# Reading a toxin's surface with a nanobody

A glutamate on the first strand of a Flavobacteriaceae toxin sits within reach of an arginine, a histidine and another glutamate from our starting nanobody. Around it lie the strand's greasy side chains and a neighbouring helical face.

Target toxin: MAFYELSEQAEIDIAELYQYGIETFGLSQAQIYLIRLHEQFENLTENPEIGRDASIFSPDLLRYSYKTHAIFFKKSSNGILIVRVLGQKMDFKNKF

Starting nanobody: QVQLQESGGGLVQPGGSLRLSCAASGLSVSSYRASWYRQAPGKERELVATTSISGLFSQYADSVKGRFTISRDNAKNTVSLQMNSLKPEDTAVYYCNLERHTPSSYENYWGQGTQVTVSS

Here is the predicted structure of the unmutated complex.
Amino acid sequence: MAFYELSEQAEIDIAELYQYGIETFGLSQAQIYLIRLHEQFENLTENPEIGRDASIFSPDLLRYSYKTHAIFFKKSSNGILIVRVLGQKMDFKNKF
Amino acid sequence: QVQLQESGGGLVQPGGSLRLSCAASGLSVSSYRASWYRQAPGKERELVATTSISGLFSQYADSVKGRFTISRDNAKNTVSLQMNSLKPEDTAVYYCNLERHTPSSYENYWGQGTQVTVSS
């Protein structure tokens, strides 16, 4: 069975976007976004080829855009590793 | 020194329940991704359940969804697997796993396993 893993930095990224979502849009909308994000991670696990090459930032890195965030991930032996979840308008140069 | 010790395995009838526990020492379970794996004789070890460091994201093998629940108790420093509606195909050795990916390192710890046998 393939599954996704989250890096420690990705866990922190998600905690931060969740807190921001609560403060900006309210708890209900923030919780819905986490559910949708989980669904994206599962889809990427089953279909990693929909990721775009992001190796300019780090070797073997892939990228997938969802709403206002960019999901950065790598293929792994068990599925995928989610490396970062960053705002799409961020400068990614120093994040890897 | 990090050690993980599973307990709670045993013999159970089909349809029964068991609760596995994994006691950790030398680390805090709250800082790690927690997983349960199983290995039946002649088969490869497979993921059964996993939960993220924050606990916001859990994943289950299709064969156990709706029957098994992973949880952790930070106060007792344990990880648990509640197994309901057990079937003979759930017979296996069950292993606790804690892991963490940091920018500079990868930590990965395994217990010794506990036998679960589902038989009439």
């Amino acid at each position: 069975m393939a599954f996704y893993e989250l890096s420690e930095q990705a866990e922190i990224d998600i905690a931060e976007l969740y807190q921001y979502g609560i403060e900006t849009f309210g708890l209900s909308q923030a919780q819905i976004y986490l559910i949708r994000l989980h669904e994206q991670f599962e889809n990427l696990t089953e279909n990693p080829e929909i990721g775009r090459d992001a190796s300019i930032f780090s070797p073997d890195l892939l990228r997938y855009s969802y709403k206002t965030h960019a999901i950065f991930f790598k293929k792994s032996s068990n599925g995928i590793l989610i490396v970062r979840v960053l705002g799409q308008k961020m400068d990614f140069k120093n994040k890897f | 020194q990090v050690q993980l010790q599973e307990s709670g395995g045993g013999l159970v009838q089909p349809g029964g329940s068991l609760r596995l526990s994994c006691a950790a020492s030398g680390l805090s379970v709250s800082s790690y991704r927690a997983s349960w794996y199983r290995q039946a004789p002649g088969k490869e070890r497979e993921l059964v359940a996993t939960t993220s460091i924050s606990g916001l994201f859990s994943q289950y093998a299709d064969s156990v969804k709706g029957r098994f629940t992973i949880s952790r108790d930070n106060a007792k420093n344990t990880v648990s697997l509640q197994m309901n509606s057990l079937k003979p195909e759930d017979t296996a050795v069950y292993y606790c796993n804690l892991e963490r990916h940091t920018p500079s390192s990868y930590e990965n710890y395994w217990g010794q396993g506990t036998q679960v046998t589902v038989s009439s």

Every structure and outcome here is computed, with the predicted interface being judged rather than anything measured. Numbering runs sequentially along each chain, without an antibody scheme. Target residues are marked "toxin"; all others are the binder's. The parent is the best design so far.

## CDR2 and the helical face

Q: F57, in CDR2, rests against toxin L6, I14, L34, H38 and F41. H101, in CDR3, hydrogen-bonds to toxin E5 and the E8 backbone, and touches S7 and L81. Is the predicted binder worse after F57H and H101F?

A: Yes, much worse, and no reliable pose emerges. A polar ring in a greasy patch or a lost bond to toxin E5 could be responsible.

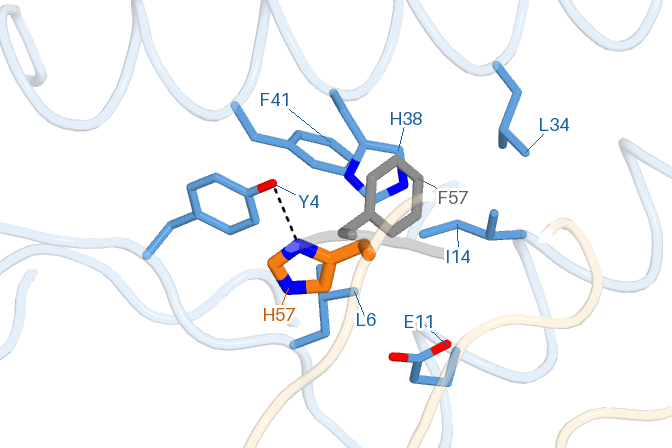
F57H beside toxin L6, I14, H38 and F41, with the old side chain gray, the new one orange and the target blue. Here and below, any dashes link polar atoms that lie close in one sampled model; the text follows the consensus of the predictions, so the two can differ.

Q: S52 only grazes toxin L6 and E11. Would dropping S52M mean missing a better binder?

A: No, predicted binding falls steeply. The complex is too uncertain to read, but methionine may need more room than serine leaves.

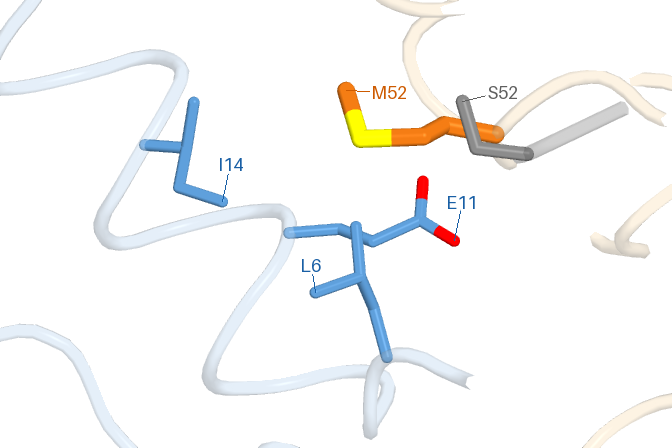
S52M near toxin L6, E11 and I14.

Q: F57I alone replaces the ring lying among toxin L6, I14, L34, H38 and F41. Does it retain, exceed or fall short of the parent's predicted binding?

A: It falls short, without a dependable pose. Being hydrophobic is apparently not enough here.

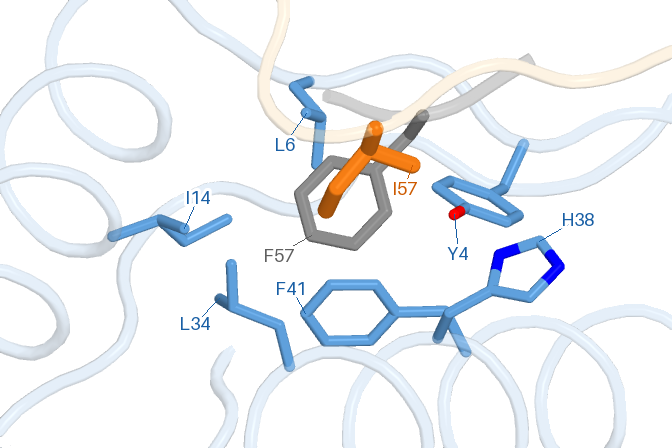
F57I among toxin L6, I14, L34, H38 and F41.

Q: I53 leans on toxin E11 and bonds to it through the backbone, while E99 sits near the like-charged toxin E5. Which way do I53K and E99Y push predicted binding?

A: Sharply downward. Both look electrostatically sensible on an acidic surface, but with no settled pose, contacts cannot explain the loss.

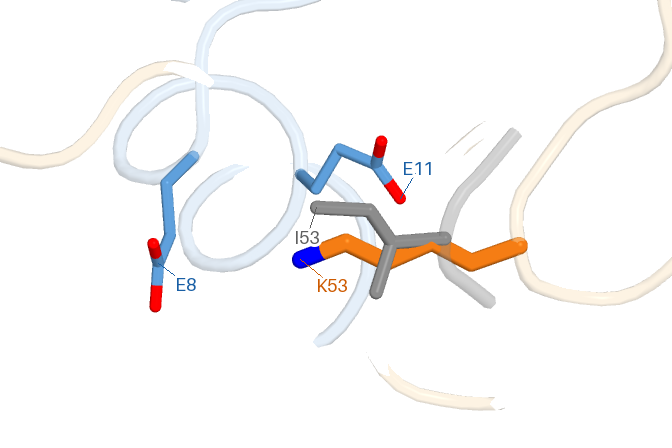
I53K near toxin E8 and E11.

## The acidic patch and its surroundings

Q: R33, in CDR1, forms a salt bridge with toxin E5 and lies against F3. P103 touches toxin Q9. Do R33Q and P103D make a worse binder?

A: No, it is predicted to bind far better, and becomes the parent. Q33 rests on toxin E5, H101 now presses on it too, and D103 has no steady partner. A shorter residue 33 or a freer CDR3 may improve the seating; the pair cannot be separated.

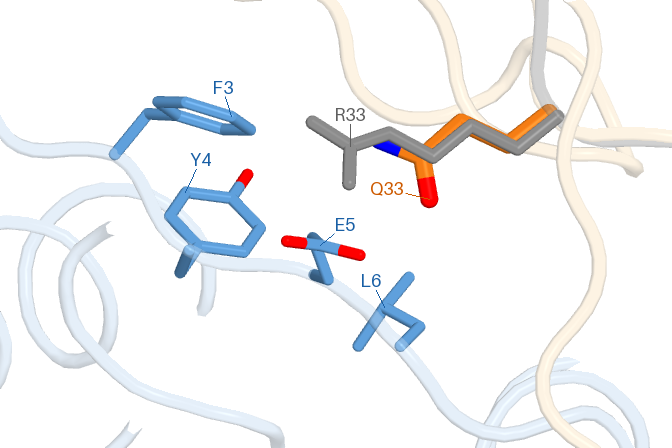
R33Q beside toxin F3 and E5.

Q: F57 now contacts toxin Y4, L6, I14, H38 and F41. If we discard F57Y, do we lose a better binder?

A: No, modelled binding declines greatly and the pose becomes uncertain. The added hydroxyl may lack room or a partner.

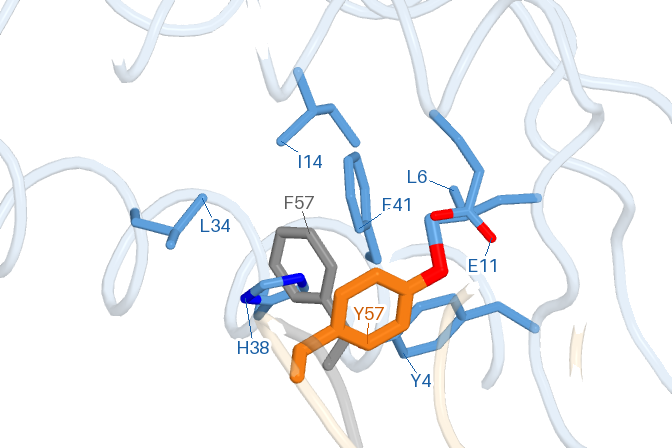
F57Y among toxin Y4, L6, I14, H38 and F41.

Q: S54 hydrogen-bonds to toxin E11 through both backbone and side chain. Does S54V match, beat or trail the parent?

A: It trails in predicted binding. Only the backbone bond survives, and valine is probably a poorer neighbour than serine for a carboxylate.

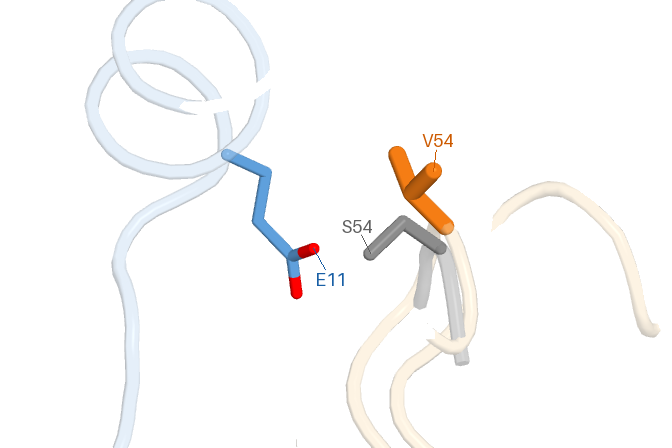
S54V beside toxin E11.

Q: T102 just brushes toxin E8. In which direction does T102S move predicted binding?

A: Upward, so we carry it forward. Serine brushes the same residue, and the contacts do not explain the gain.

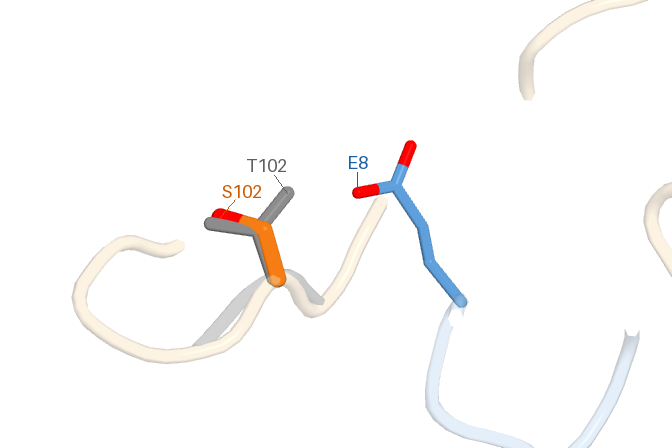
T102S near toxin E8.

## The strand edge and CDR2

Q: Q59 lies against toxin Y4 and hydrogen-bonds to its backbone. Is binding expected to be worse after Q59Y?

A: Yes, far worse, with no trustworthy pose. Tyrosine likely cannot reproduce the amide's bond to the strand edge.

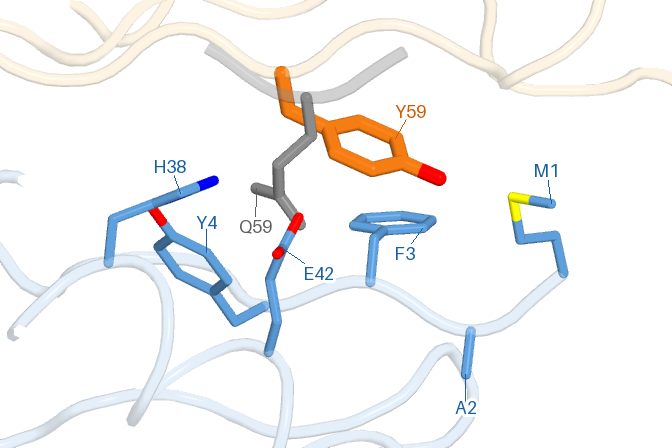
Q59Y near toxin F3, Y4 and H38.

Q: F57 sits among toxin Y4, L6, I14, H38 and F41, and E99 still faces toxin E5. Would skipping F57W with E99F cost us a better binder?

A: No, predicted binding drops heavily and the placement is unresolved. Tryptophan may overfill the patch, though both aromatic swaps at 99 have now accompanied large losses.

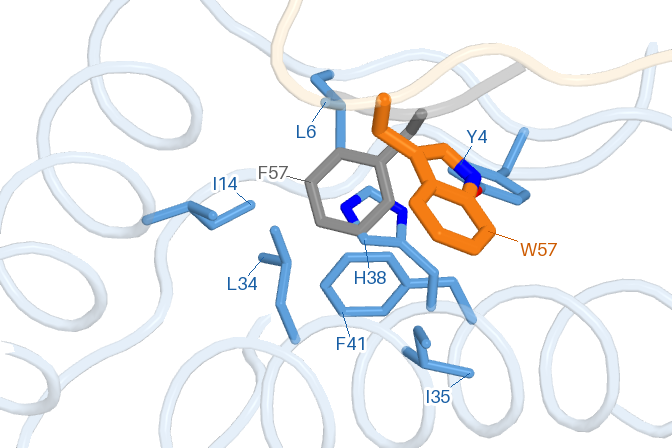
F57W among toxin L6, I14, L34, H38 and F41.

Q: S52 skims toxin L6 and E11, while I53 holds toxin E11 by packing and a backbone bond. Does S52K with I53Y retain, exceed or fall short of the parent's predicted binding?

A: It falls far short, and no firm pose results. Crowding at 52 would agree with S52M, but tyrosine may contribute.

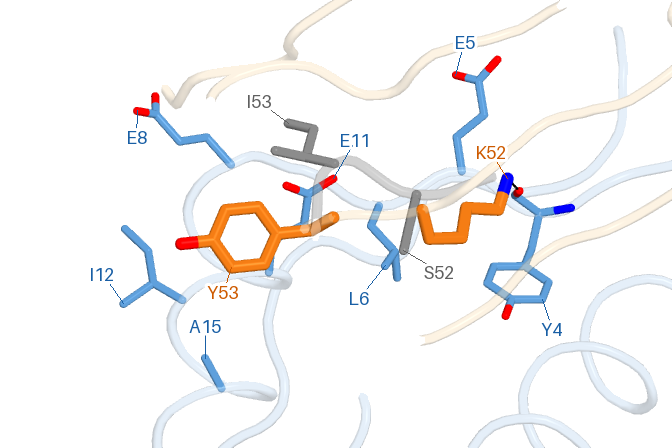
S52K and I53Y near toxin L6, E8 and E11.

Q: S52 has only that light contact with toxin L6 and E11, and S102 grazes toxin E8. Where do S52G and S102A send predicted binding?

A: Steeply down. G52 still skims toxin E11, and A102 toxin E8. However, S54 loses its backbone bond to toxin E11, and F57 trades toxin L6 for L34. Serine 52 may brace the loop, though neither swap is tested alone.

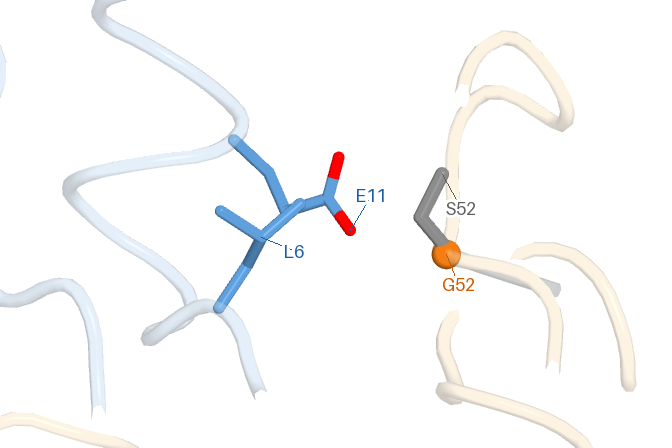
S52G near toxin L6 and E11.

## The strand face and toxin E11

Q: T50 scarcely reaches toxin F3. Is T50W predicted to be a worse binder?

A: No, it is predicted to bind better, and becomes the parent. The indole spreads across toxin F3, Y4, E5 and L6, while F57 shifts from toxin Y4 to L34. Tryptophan plausibly fills space that threonine leaves empty.

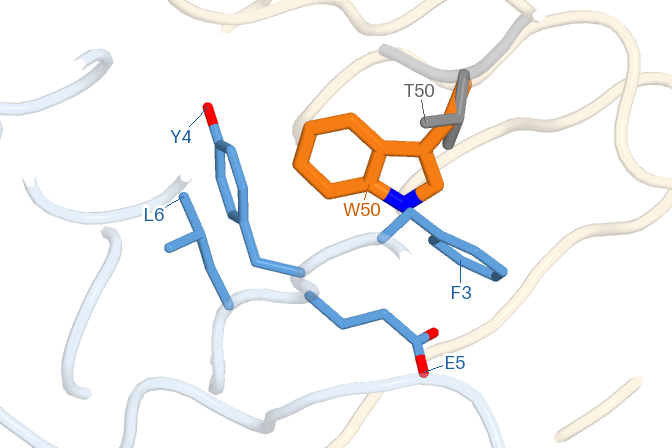
T50W beside toxin F3, Y4, E5 and L6.

Q: I53 grips toxin E11, and F57 covers toxin L6, I14, L34, H38 and F41. Would setting aside I53K with F57I mean missing a better binder?

A: No, predicted binding declines. K53 keeps hold of toxin E11 and adds a salt bridge to E8, but I57 reaches only toxin Y4, I14 and H38. Q33 moves from toxin E5 to L6 and E11, and W50 loses toxin F3. Poorer filling at 57 would fit the earlier F57I trial.

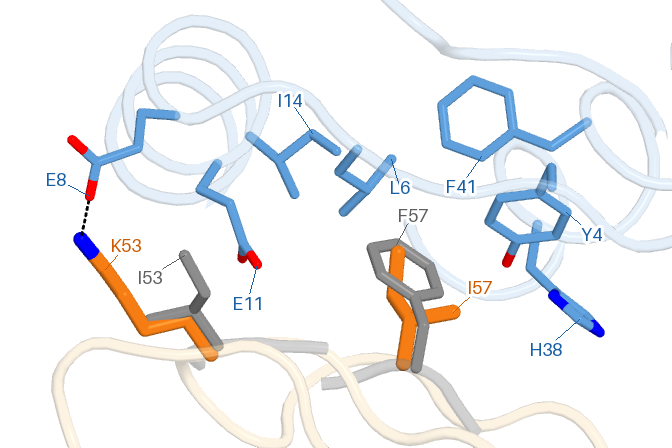
F57I and I53K with toxin Y4, E8, E11, I14 and H38.

Q: W50 spans toxin F3 through L6. Does W50L keep, surpass or fall short of the parent's predicted binding?

A: It falls far short. Leucine merely grazes toxin Y4 and E5. L47, L56 and F57 lose toxin M1, Y18 and L34 respectively, and new contacts, including a bond from Y37 to toxin N78, do not compensate. The broad ring seems to matter more than greasiness alone.

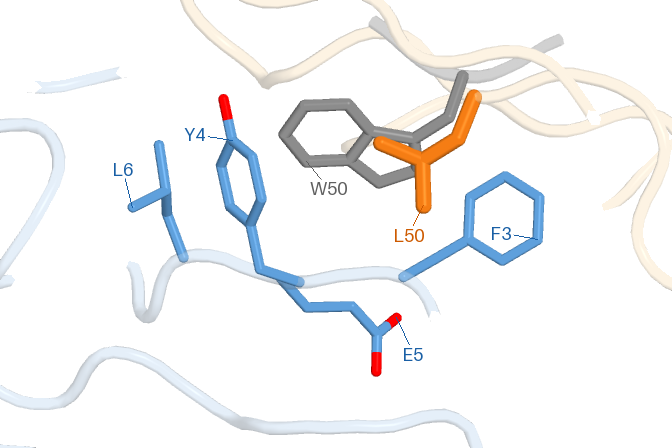
W50L beside toxin F3, Y4, E5 and L6.

Q: I53 and S54 each make a backbone bond to toxin E11, and I53 also leans on it. Which way do I53P and S54V push predicted binding?

A: Downward. P53 still touches toxin E11 and V54 hardly does, but both bonds vanish, as does R100's salt bridge to toxin E8. Proline has no backbone NH to donate, which probably contributes, though S54V already loses on its own.

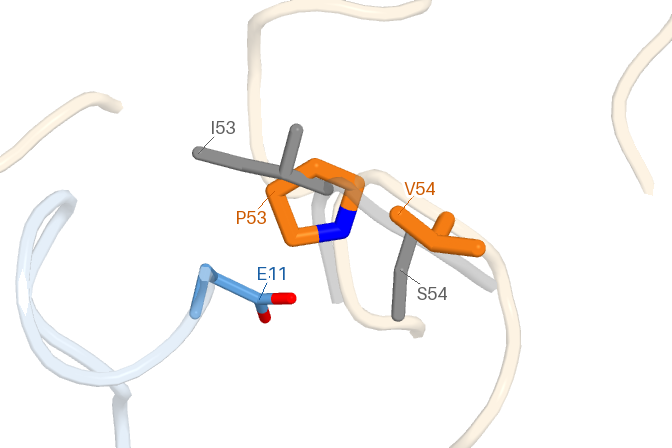
I53P and S54V beside toxin E11.

## The whole interface

The best design carries R33Q, T50W, T102S and P103D. It is predicted to bind far better than the start, with a confidently modelled interface.

Final nanobody: QVQLQESGGGLVQPGGSLRLSCAASGLSVSSYQASWYRQAPGKERELVAWTSISGLFSQYADSVKGRFTISRDNAKNTVSLQMNSLKPEDTAVYYCNLERHSDSSYENYWGQGTQVTVSS

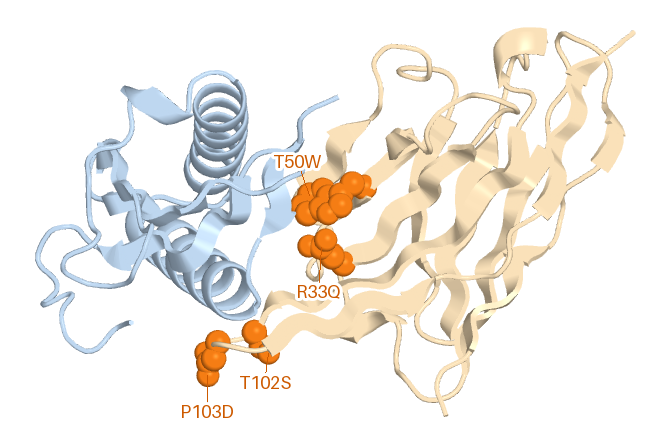
The final complex, with the toxin pale blue, the nanobody pale orange and changed side chains as orange spheres.

The predictions favor two aromatic anchors: tryptophan at 50 across the toxin's first strand, and phenylalanine at 57 against toxin L6, I14, L34, H38 and F41. L47 and L56 add hydrophobic contact at the edges, while glutamine at 59 bonds to the toxin Y4 backbone.

For the acidic patch, they favor Q33 and H101 bonding to toxin E5, the backbones of I53 and S54 holding toxin E11, and R100 pairing with toxin E8. Serine is preferred at 52, 54 and 102. The models argue against resizing residue 52, replacing F57, shrinking W50, or putting tyrosine at 59 or valine at 54. They also caution against judging by charge alone: the best design gives up R33's salt bridge and leaves E99 beside toxin E5.